# Reading a nanobody interface on bacterial GAPDH, edit by edit

The target was a fragment of bacterial glyceraldehyde-3-phosphate dehydrogenase (GAPDH), an enzyme of glycolysis.

Target sequence: MVKVGINGFGRIGRNVLRAALGNQDIQIVAINDLTDSKTLAHLLKYDSLLGKLDADVTAGEGQLVVDGKPITVFSERDPANIPWRQSEVDIVIEATGFFTDRDKSGSTHP

Starting nanobody: QVQLQESGGGLVQAGGSLRLSCAVSGSTDGIRLMDWYRQAPGKQRELVASLLLGRFTNYADSVKGRFTITRDNAKNTVYLQMNSLKPEDTAVYYCHAIRLSLRIGVPAAEYWGQGTQVTVSS

Predicted structure:
Amino acid sequence: MVKVGINGFGRIGRNVLRAALGNQDIQIVAINDLTDSKTLAHLLKYDSLLGKLDADVTAGEGQLVVDGKPITVFSERDPANIPWRQSEVDIVIEATGFFTDRDKSGSTHP
Amino acid sequence: QVQLQESGGGLVQAGGSLRLSCAVSGSTDGIRLMDWYRQAPGKQRELVASLLLGRFTNYADSVKGRFTITRDNAKNTVYLQMNSLKPEDTAVYYCHAIRLSLRIGVPAAEYWGQGTQVTVSS
């Protein structure tokens, strides 16, 4: 069982969680995002491009619960302060920042 | 910076097989999540298969045991082997790739292919 933490729970971080759900060899145990848990639960459940997640998603104090499995939600602005060890994280995935082909090929200013 | 090109779609009878390919080109360092999604007319796009960190696979319940995702690292190509095809598998299949870092400060990015049509006749 590889325990994974995700720094940044925007669309990319949520894609990582969706890709890991149901695999017995990996578990997302913690995320870090500045957004509150209730908003993160809604965004995880409903994605305008990827559709509704087929899993039970609820928010708790400092956590998400996905199909009965808790995910700790940290909200640290400085990545050095994220207490990954509290959740026994083996691997941290850095999912902050977002690039598309359009963003790279054009000016970054509209 | 990263281009995804799907191929291998087409028309096939129920019970048949197809293998989809997704060739990944450009700046491919750090591509750590490769997925296949599909979208049938009038339906939302749904995850079909994923390969995370080059080793963790996941499949939608509707395709488990019939579909297999694999990667050829030498060719930078991801495959979706689709066996025992059903009319319900008819959709546009999209390749999806995510650049992920294991280091703080390196931005993540995602990329989509243009899709390949799979049509399964009864």
């Amino acid at each position: 069982m590889v325990k994974v933490g995700i720094n940044g729970f925007g669309r990319i971080g949520r894609n990582v969680l969706r890709a890991a759900l149901g695999n017995q060899d990996i578990q997302i145990v913690a995320i870090n995002d500045l957004t509150d848990s209730k908003t993160l639960a809604h965004l995880l459940k409903y994605d305008s491009l990827l559709g509704k997640l087929d899993a039970d998603v609820t928010a708790g104090e400092g956590q998400l619960v996905v199909d009965g499995k808790p995910i700790t939600v940290f909200s640290e602005r400085d990545p050095a302060n994220i207490p990954w060890r509290q959740s026994e994280v083996d691997i941290v995935i850095e999912a902050t920042g977002f690039f598309t082909d359009r963003d790279k090929s054009g000016s970054t200013h509209p | 910076q990263v281009q995804l090109q799907e191929s291998g779609g087409g028309l096939v009878q129920a019970g048949g097989s197809l293998r989809l390919s997704c060739a990944v080109s450009g700046s491919t360092d750090g591509i750590r999540l490769m997925d296949w999604y599909r979208q049938a007319p009038g339906k939302q796009r749904e995850l079909v298969a994923s390969l995370l960190l080059g080793r963790f696979t996941n499949y939608a319940d509707s395709v488990k045991g019939r579909f297999t995702i694999t990667r050829d690292n030498a060719k930078n190509t991801v495959y979706l082997q689709m066996n025992s095809l059903k009319p319900e598998d008819t959709a546009v299949y999209y390749c999806h790739a995510i650049r992920l870092s294991l280091r703080i400060g390196v931005p993540a990015a995602e990329y989509w292919g243009q899709g390949t049509q799979v049509t399964v006749s009864s």

The site covered a helix around target Val16 and Ala19, its neighbouring loops, and a strand around Ile93. The nanobody's CDR2 lay by the end of the helix, while CDR3 reached along the strand and the loop after it. Numbering is sequential along each chain, rather than by an antibody scheme. All structures and outcomes here were computed, and none was measured.

Each mutant was built on the running best and compared with it, beginning with the starting nanobody. Edited residues always belong to the nanobody.

## Mutant 1: Leu52 to Phe

This CDR2 edit was predicted to diminish binding sharply. Leucine had rested against target Val16, and the ring also reached Ala19 and Ile26. However, nanobody Ser50 and Thr57 lost hydrogen bonds, and Phe56 left target Val2. The extra bulk probably displaced the surrounding loop.

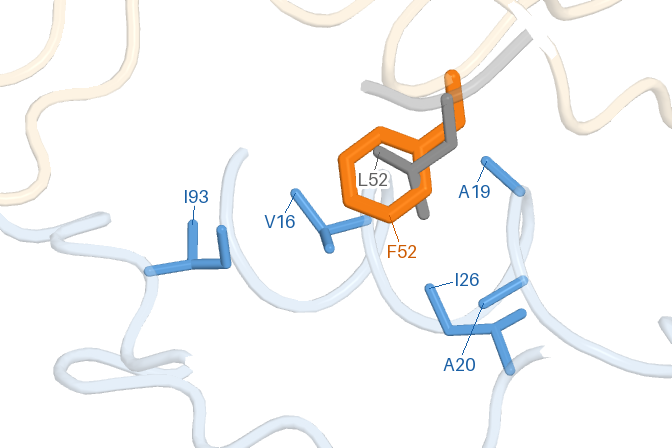
Leu52 to Phe near target Val16, Ala19 and Ile26, with the old side chain gray, the new one orange and target residues blue. Each close-up shows one of several predicted models, with close polar atoms joined by dashes; the text counts only contacts that most of the models share.

## Mutant 2: Arg103 to Gly and Val106 to Ala

The predicted effect was positive, and this CDR3 pair became the running best. Both old residues had only grazed target Glu94. Gly103 formed a backbone hydrogen bond with target Val92, Ala106 brushed Phe99, and nanobody Pro107 gained contact with target Phe98. Smaller residues may have let the loop settle closer, though neither edit was tested alone.

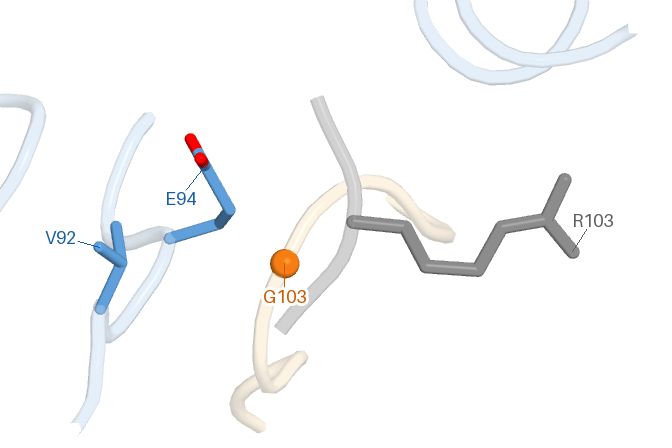
Arg103 to Gly beside target Val92 and Glu94.

## Mutant 3: Ile104 to Val and Ala108 to Ser

These CDR3 edits were predicted to be harmless, with no clear gain, so the running best stayed. Position 104 hardly met the target either way. Ser108 kept alanine's contacts with target Ile12, Ala95 and Thr96 and added hydrogen bonds to the backbone there. Those bonds may only have repaid the cost of taking a hydroxyl out of water.

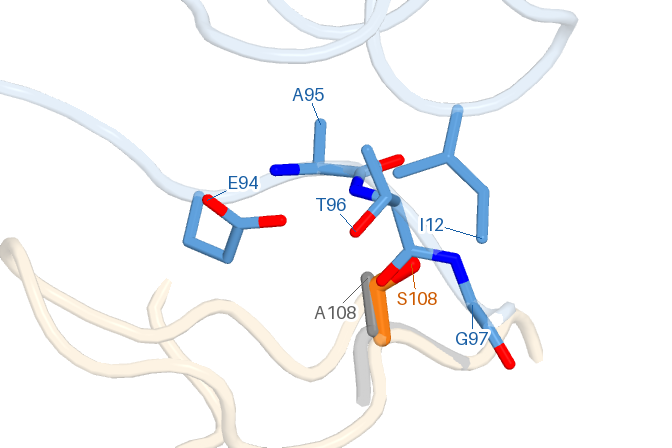
Ala108 to Ser among target Ile12, Ala95 and Thr96.

## Mutant 4: Leu52 to Phe and Ala108 to Gly

Together these were predicted to be very harmful. Phe52 traded target Ala20 for Ile26 and Ile93, and nanobody Phe56 again lost target Val2. Gly108 gave up alanine's snug fit against target Ile12 and Ala95 and its backbone bond to Thr96. Since Phe52 alone had already fared badly, glycine's share was unclear.

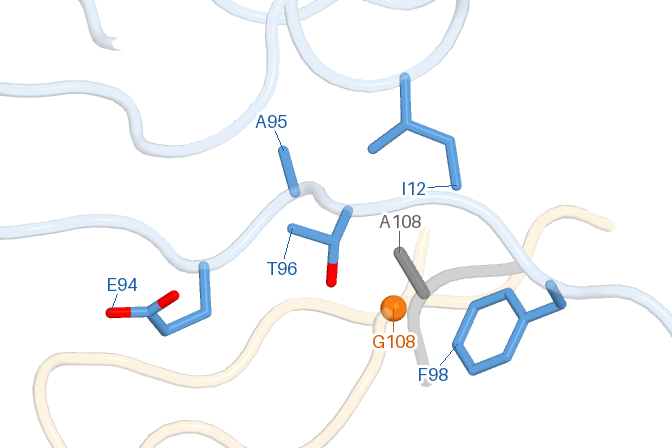
Ala108 to Gly near target Ile12, Ala95 and Thr96.

## Mutant 5: Leu52 to Asn and Leu100 to Ile

This combination was predicted to diminish binding. Leu52 had sat against target Val16 and Ala20, which asparagine merely skimmed. In CDR3, Ile100 kept little of leucine's hold on target Val16, Ile93 and Ala95. A polar amide is a poor match for such a greasy surface, but this mutant could not separate the edits.

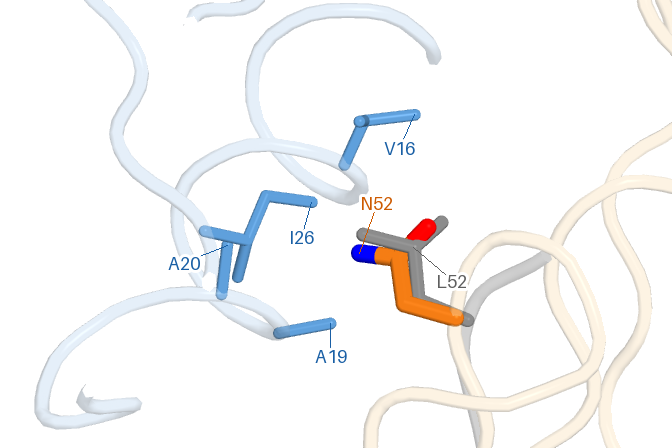
Leu52 to Asn facing target Val16, Ala19, Ala20 and Ile26.

## Mutant 6: Leu100 to Ile

Alone, this edit was predicted to boost binding, and it was carried forward. Isoleucine met the same target residues as leucine: Val16, Ile93 and Ala95. Nanobody Ile98 actually lost target Ile12, so the contacts did not explain the gain. The result did point to Asn52 as the previous mutant's problem.

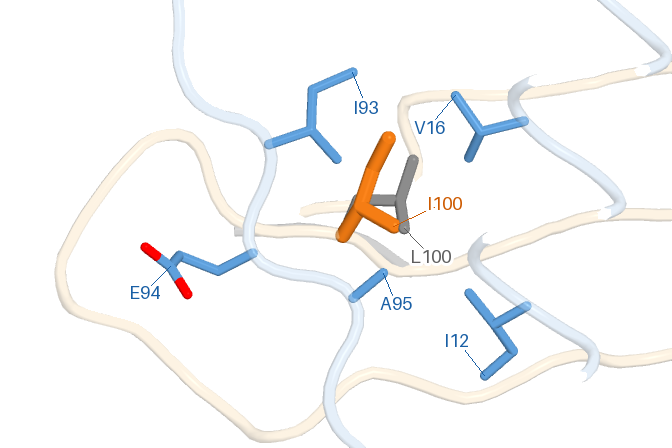
Leu100 to Ile against target Val16, Ile93 and Ala95.

## Mutant 7: Ile104 to Pro

The predicted effect was neutral, and the edit was not kept. Isoleucine had no lasting target contact, and proline only brushed Glu94. Elsewhere, nanobody Ile98 regained target Ile12, while Glu110 lost its salt bridge to target Arg11. Position 104 seemed to contribute little directly.

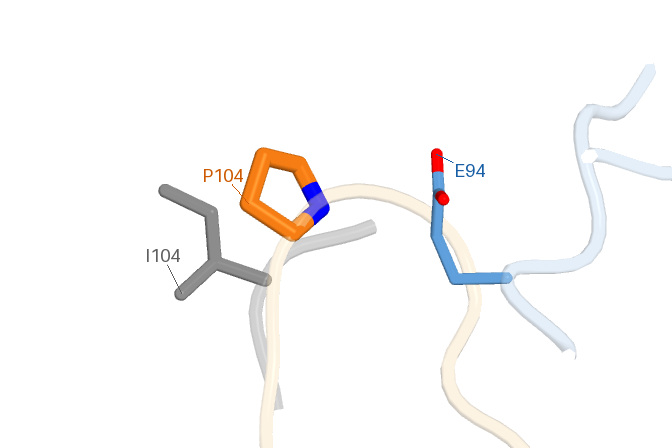
Ile104 to Pro near target Glu94.

## Mutant 8: Leu102 to Ile

This CDR3 swap was predicted to be harmless, leaving the running best in place. The side chain moved from target Ile93 to Ile91, and nanobody Gly105 gained a hydrogen bond to target Thr100. One hydrophobic contact apparently stood in for another.

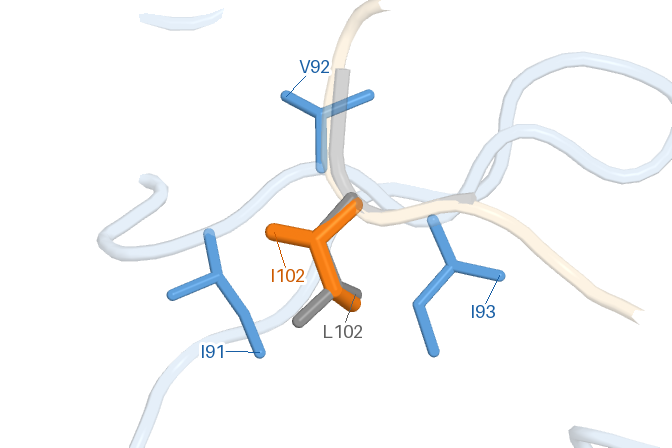
Leu102 to Ile along target Ile91, Val92 and Ile93.

## Mutant 9: Asn58 to Asp

Here the predicted effect was strongly negative. In CDR2, Asn58 had hydrogen-bonded to the backbone of target Ala19 and Leu21; with aspartate, the complex could not be modelled reliably. Helix ends expose carbonyl oxygens, which welcome asparagine's donor amide but would likely repel a carboxylate.

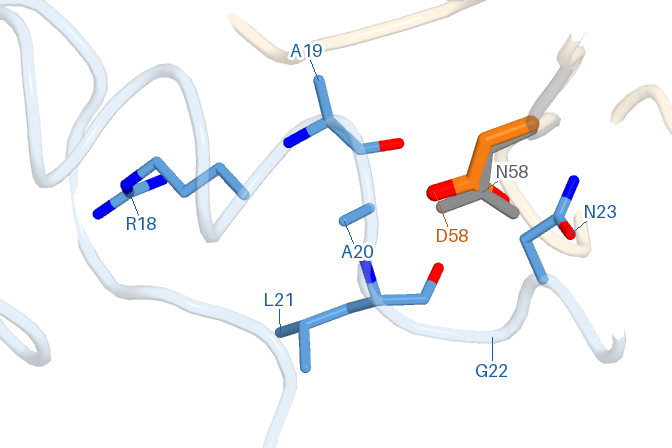
Asn58 to Asp, laid onto the earlier design's pose, near target Ala19 and Leu21.

## Mutant 10: Phe56 to Lys

Lysine at this CDR2 position was predicted to be very harmful. The ring had lain against target Val2, Asp25 and Ile26, whereas Lys56 offered only a backbone bond to Asn23. The nanobody shifted, and its Thr57, Asn58 and Ala108 lost hydrogen bonds. The ring probably helped anchor the whole pose.

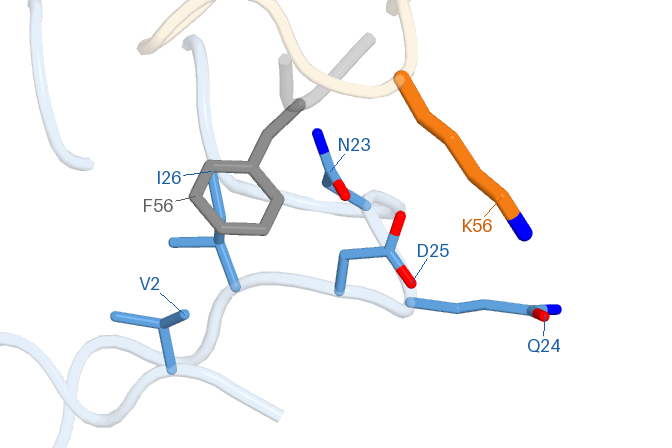
Phe56 to Lys near target Val2, Asn23, Asp25 and Ile26.

## Mutant 11: Ala108 to Glu

This edit was predicted to diminish binding greatly. Glutamate still touched target Ile12 and Ala95 and reached Gly97, but side-chain hydrogen bonds replaced the backbone pairing with Thr96. Burying a long, charged group in a spot that had accommodated alanine and serine likely cost more than those bonds returned.

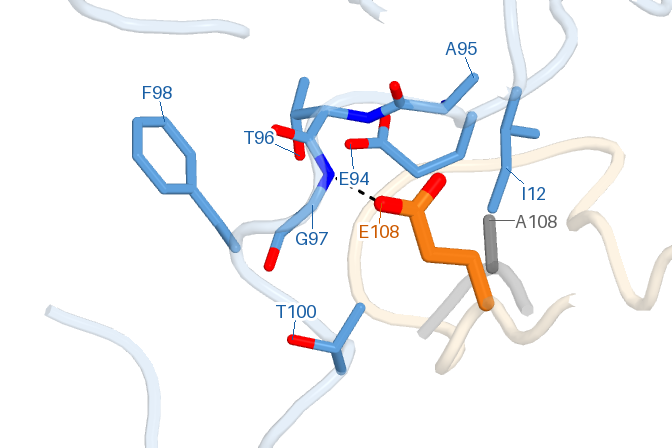
Ala108 to Glu among target Ile12, Ala95, Thr96 and Gly97.

## Mutant 12: Phe56 to Tyr and Ala108 to Ser

The pair was predicted to be harmful. Tyr56 kept target Asp25 and Ile26 but exchanged Val2 for Asn23. Ser108 stayed against target Ile12 and Ala95, this time without bonding to Thr96. Serine's earlier tolerance cast suspicion on tyrosine, although both positions lost something.

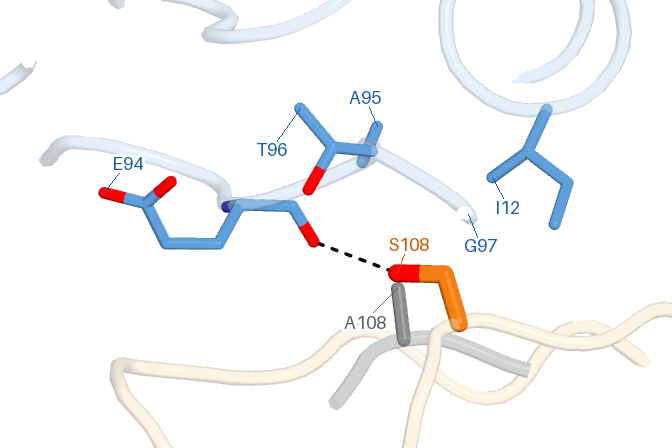
Ala108 to Ser beside target Ile12, Ala95 and Thr96.

## Mutant 13: Asp35 to Val and Ile98 to Leu

These edits were predicted to be helpful and gave the new running best. In CDR1, Asp35 had made no stable target contact, while valine lightly touched Ala19. In CDR3, position 98 moved from target Asn15 to the nonpolar Ile12. Nanobody Leu47 gained target Ala19, and Gly103 and Gly105 bonded to target Thr100, though Leu52 left target Val16. Removing a charge near the helix and improving hydrophobic fit were both plausible causes.

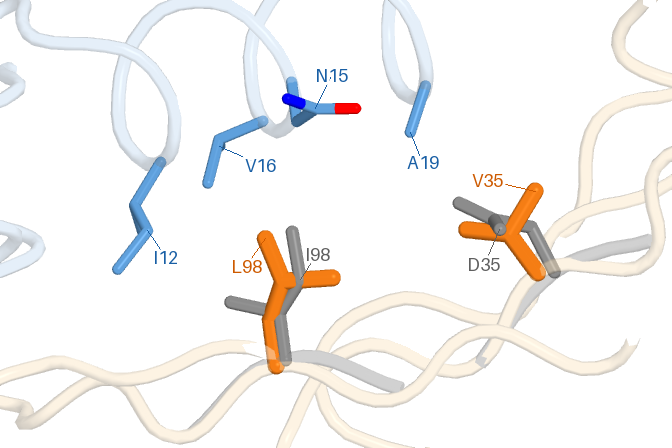
Ile98 to Leu and Asp35 to Val facing target Ile12, Asn15, Val16 and Ala19.

## Mutant 14: Leu102 to Ile

On the updated design, the predicted effect was again neutral, and leucine stayed. Isoleucine once more switched from target Ile93 to Ile91. The CDR3 glycines lost their bonds to target Thr100, while Gly103 paired with target Val92 and Leu52 recovered target Val16. The arrangements appeared roughly equivalent.

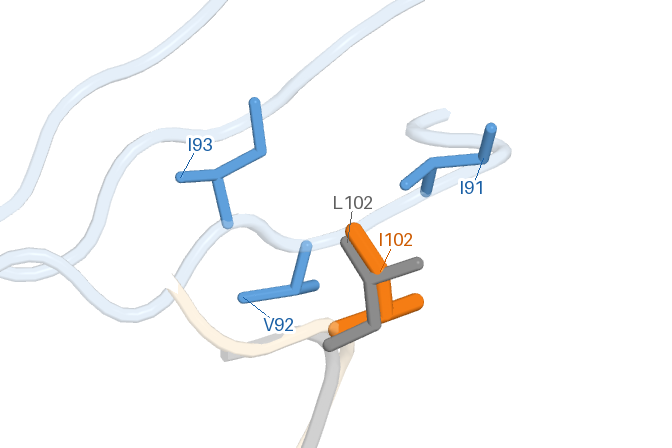
Leu102 to Ile beside target Ile91 and Ile93.

## Mutant 15: Leu53 to Asn and Ser101 to Ala

A large negative effect was predicted for this pair. In CDR2, position 53 lost only a faint contact with target Ile91. In CDR3, Ala101 preserved serine's packing and backbone bond with target Glu94. The glycines rearranged much as in the harmless previous mutant, so the contacts left this drop unexplained.

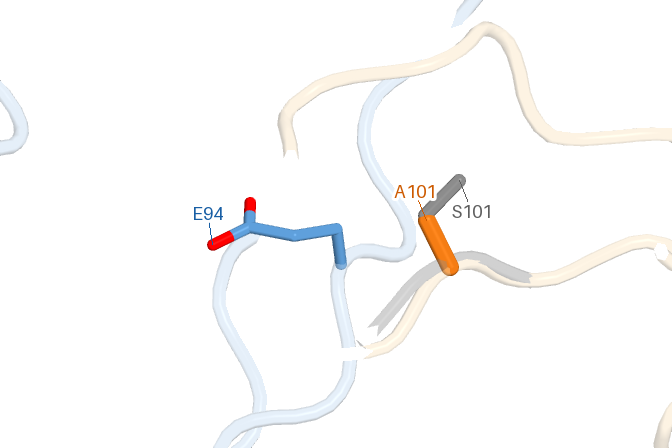
Ser101 to Ala next to target Glu94.

## Mutant 16: Thr57 to Ser and Gly103 to Lys

These changes were predicted to diminish binding. Ser57 retained threonine's backbone bond to target Asn23. Lys103 only grazed target Glu94, positions 103 and 105 both lost their bonds to target Thr100, and nanobody Pro107 left target Gly97. As with the original arginine, a long side chain may have hindered the loop's approach, though lysine was not tested alone.

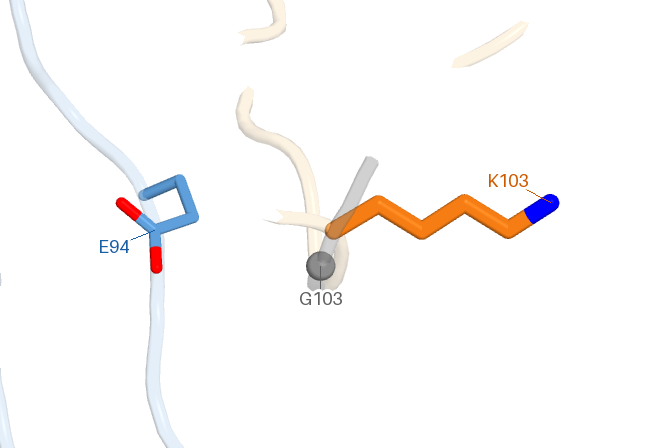
Gly103 to Lys near target Glu94.

## Mutant 17: Phe56 to Leu and His96 to Asn

This mutant was predicted to be very harmful. Leu56 held target Asp25 and Ile26 but missed Val2. In CDR3, Asn96 turned histidine's slight touch on target Asn15 into a hydrogen bond, while Leu102 lost target Ile93 and the glycines lost target Thr100. Losing Val2 echoed the other replacements of Phe56, but Asn96 could also have contributed.

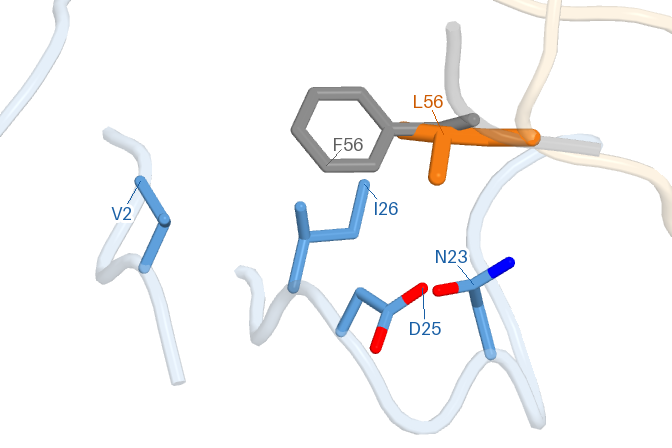
Phe56 to Leu near target Val2, Asp25 and Ile26.

## What this target wants

The best design overall was mutant 13, carrying Asp35 to Val, Ile98 to Leu, Leu100 to Ile, Arg103 to Gly and Val106 to Ala. It was predicted to bind far better than the start, with a confidently modelled interface.

Final nanobody: QVQLQESGGGLVQAGGSLRLSCAVSGSTDGIRLMVWYRQAPGKQRELVASLLLGRFTNYADSVKGRFTITRDNAKNTVYLQMNSLKPEDTAVYYCHALRISLGIGAPAAEYWGQGTQVTVSS

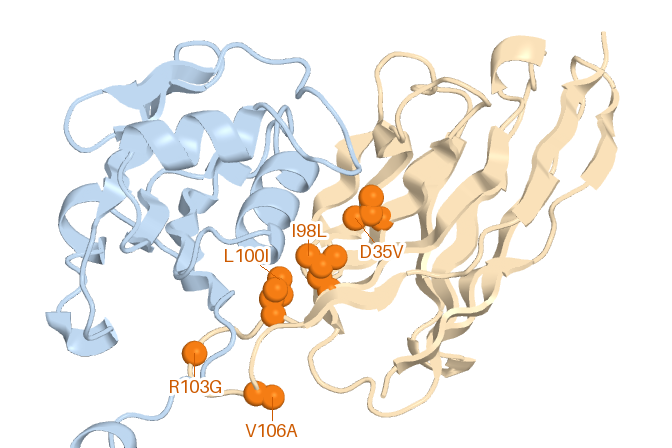
The final complex, with the target pale blue, the nanobody pale orange and side chains that differ from the start as orange spheres.

In CDR2, the predictions favored Phe56 against target Val2, Asp25 and Ile26, Asn58 donating hydrogen bonds at the helix end, and a medium-sized hydrophobic leucine at 52.

In CDR3, they favored aliphatic side chains over target Ile12, Val16 and Ile93: Leu98 (introduced with Val35), Ile100, and leucine or isoleucine at 102. Small residues at 103, 106 and 108 accompanied close backbone hydrogen bonding along the target's strand and loop, while position 104 was permissive. Nanobody Glu110 paired with target Arg11, and framework Tyr37, Arg45 and Trp112 covered target Leu49 and Leu50.

The predictions argued against negative charge at 58 or 108, a ring or polar amide at 52, replacing Phe56, and probably long side chains at 103. Added contacts did not make up for disturbing these anchors.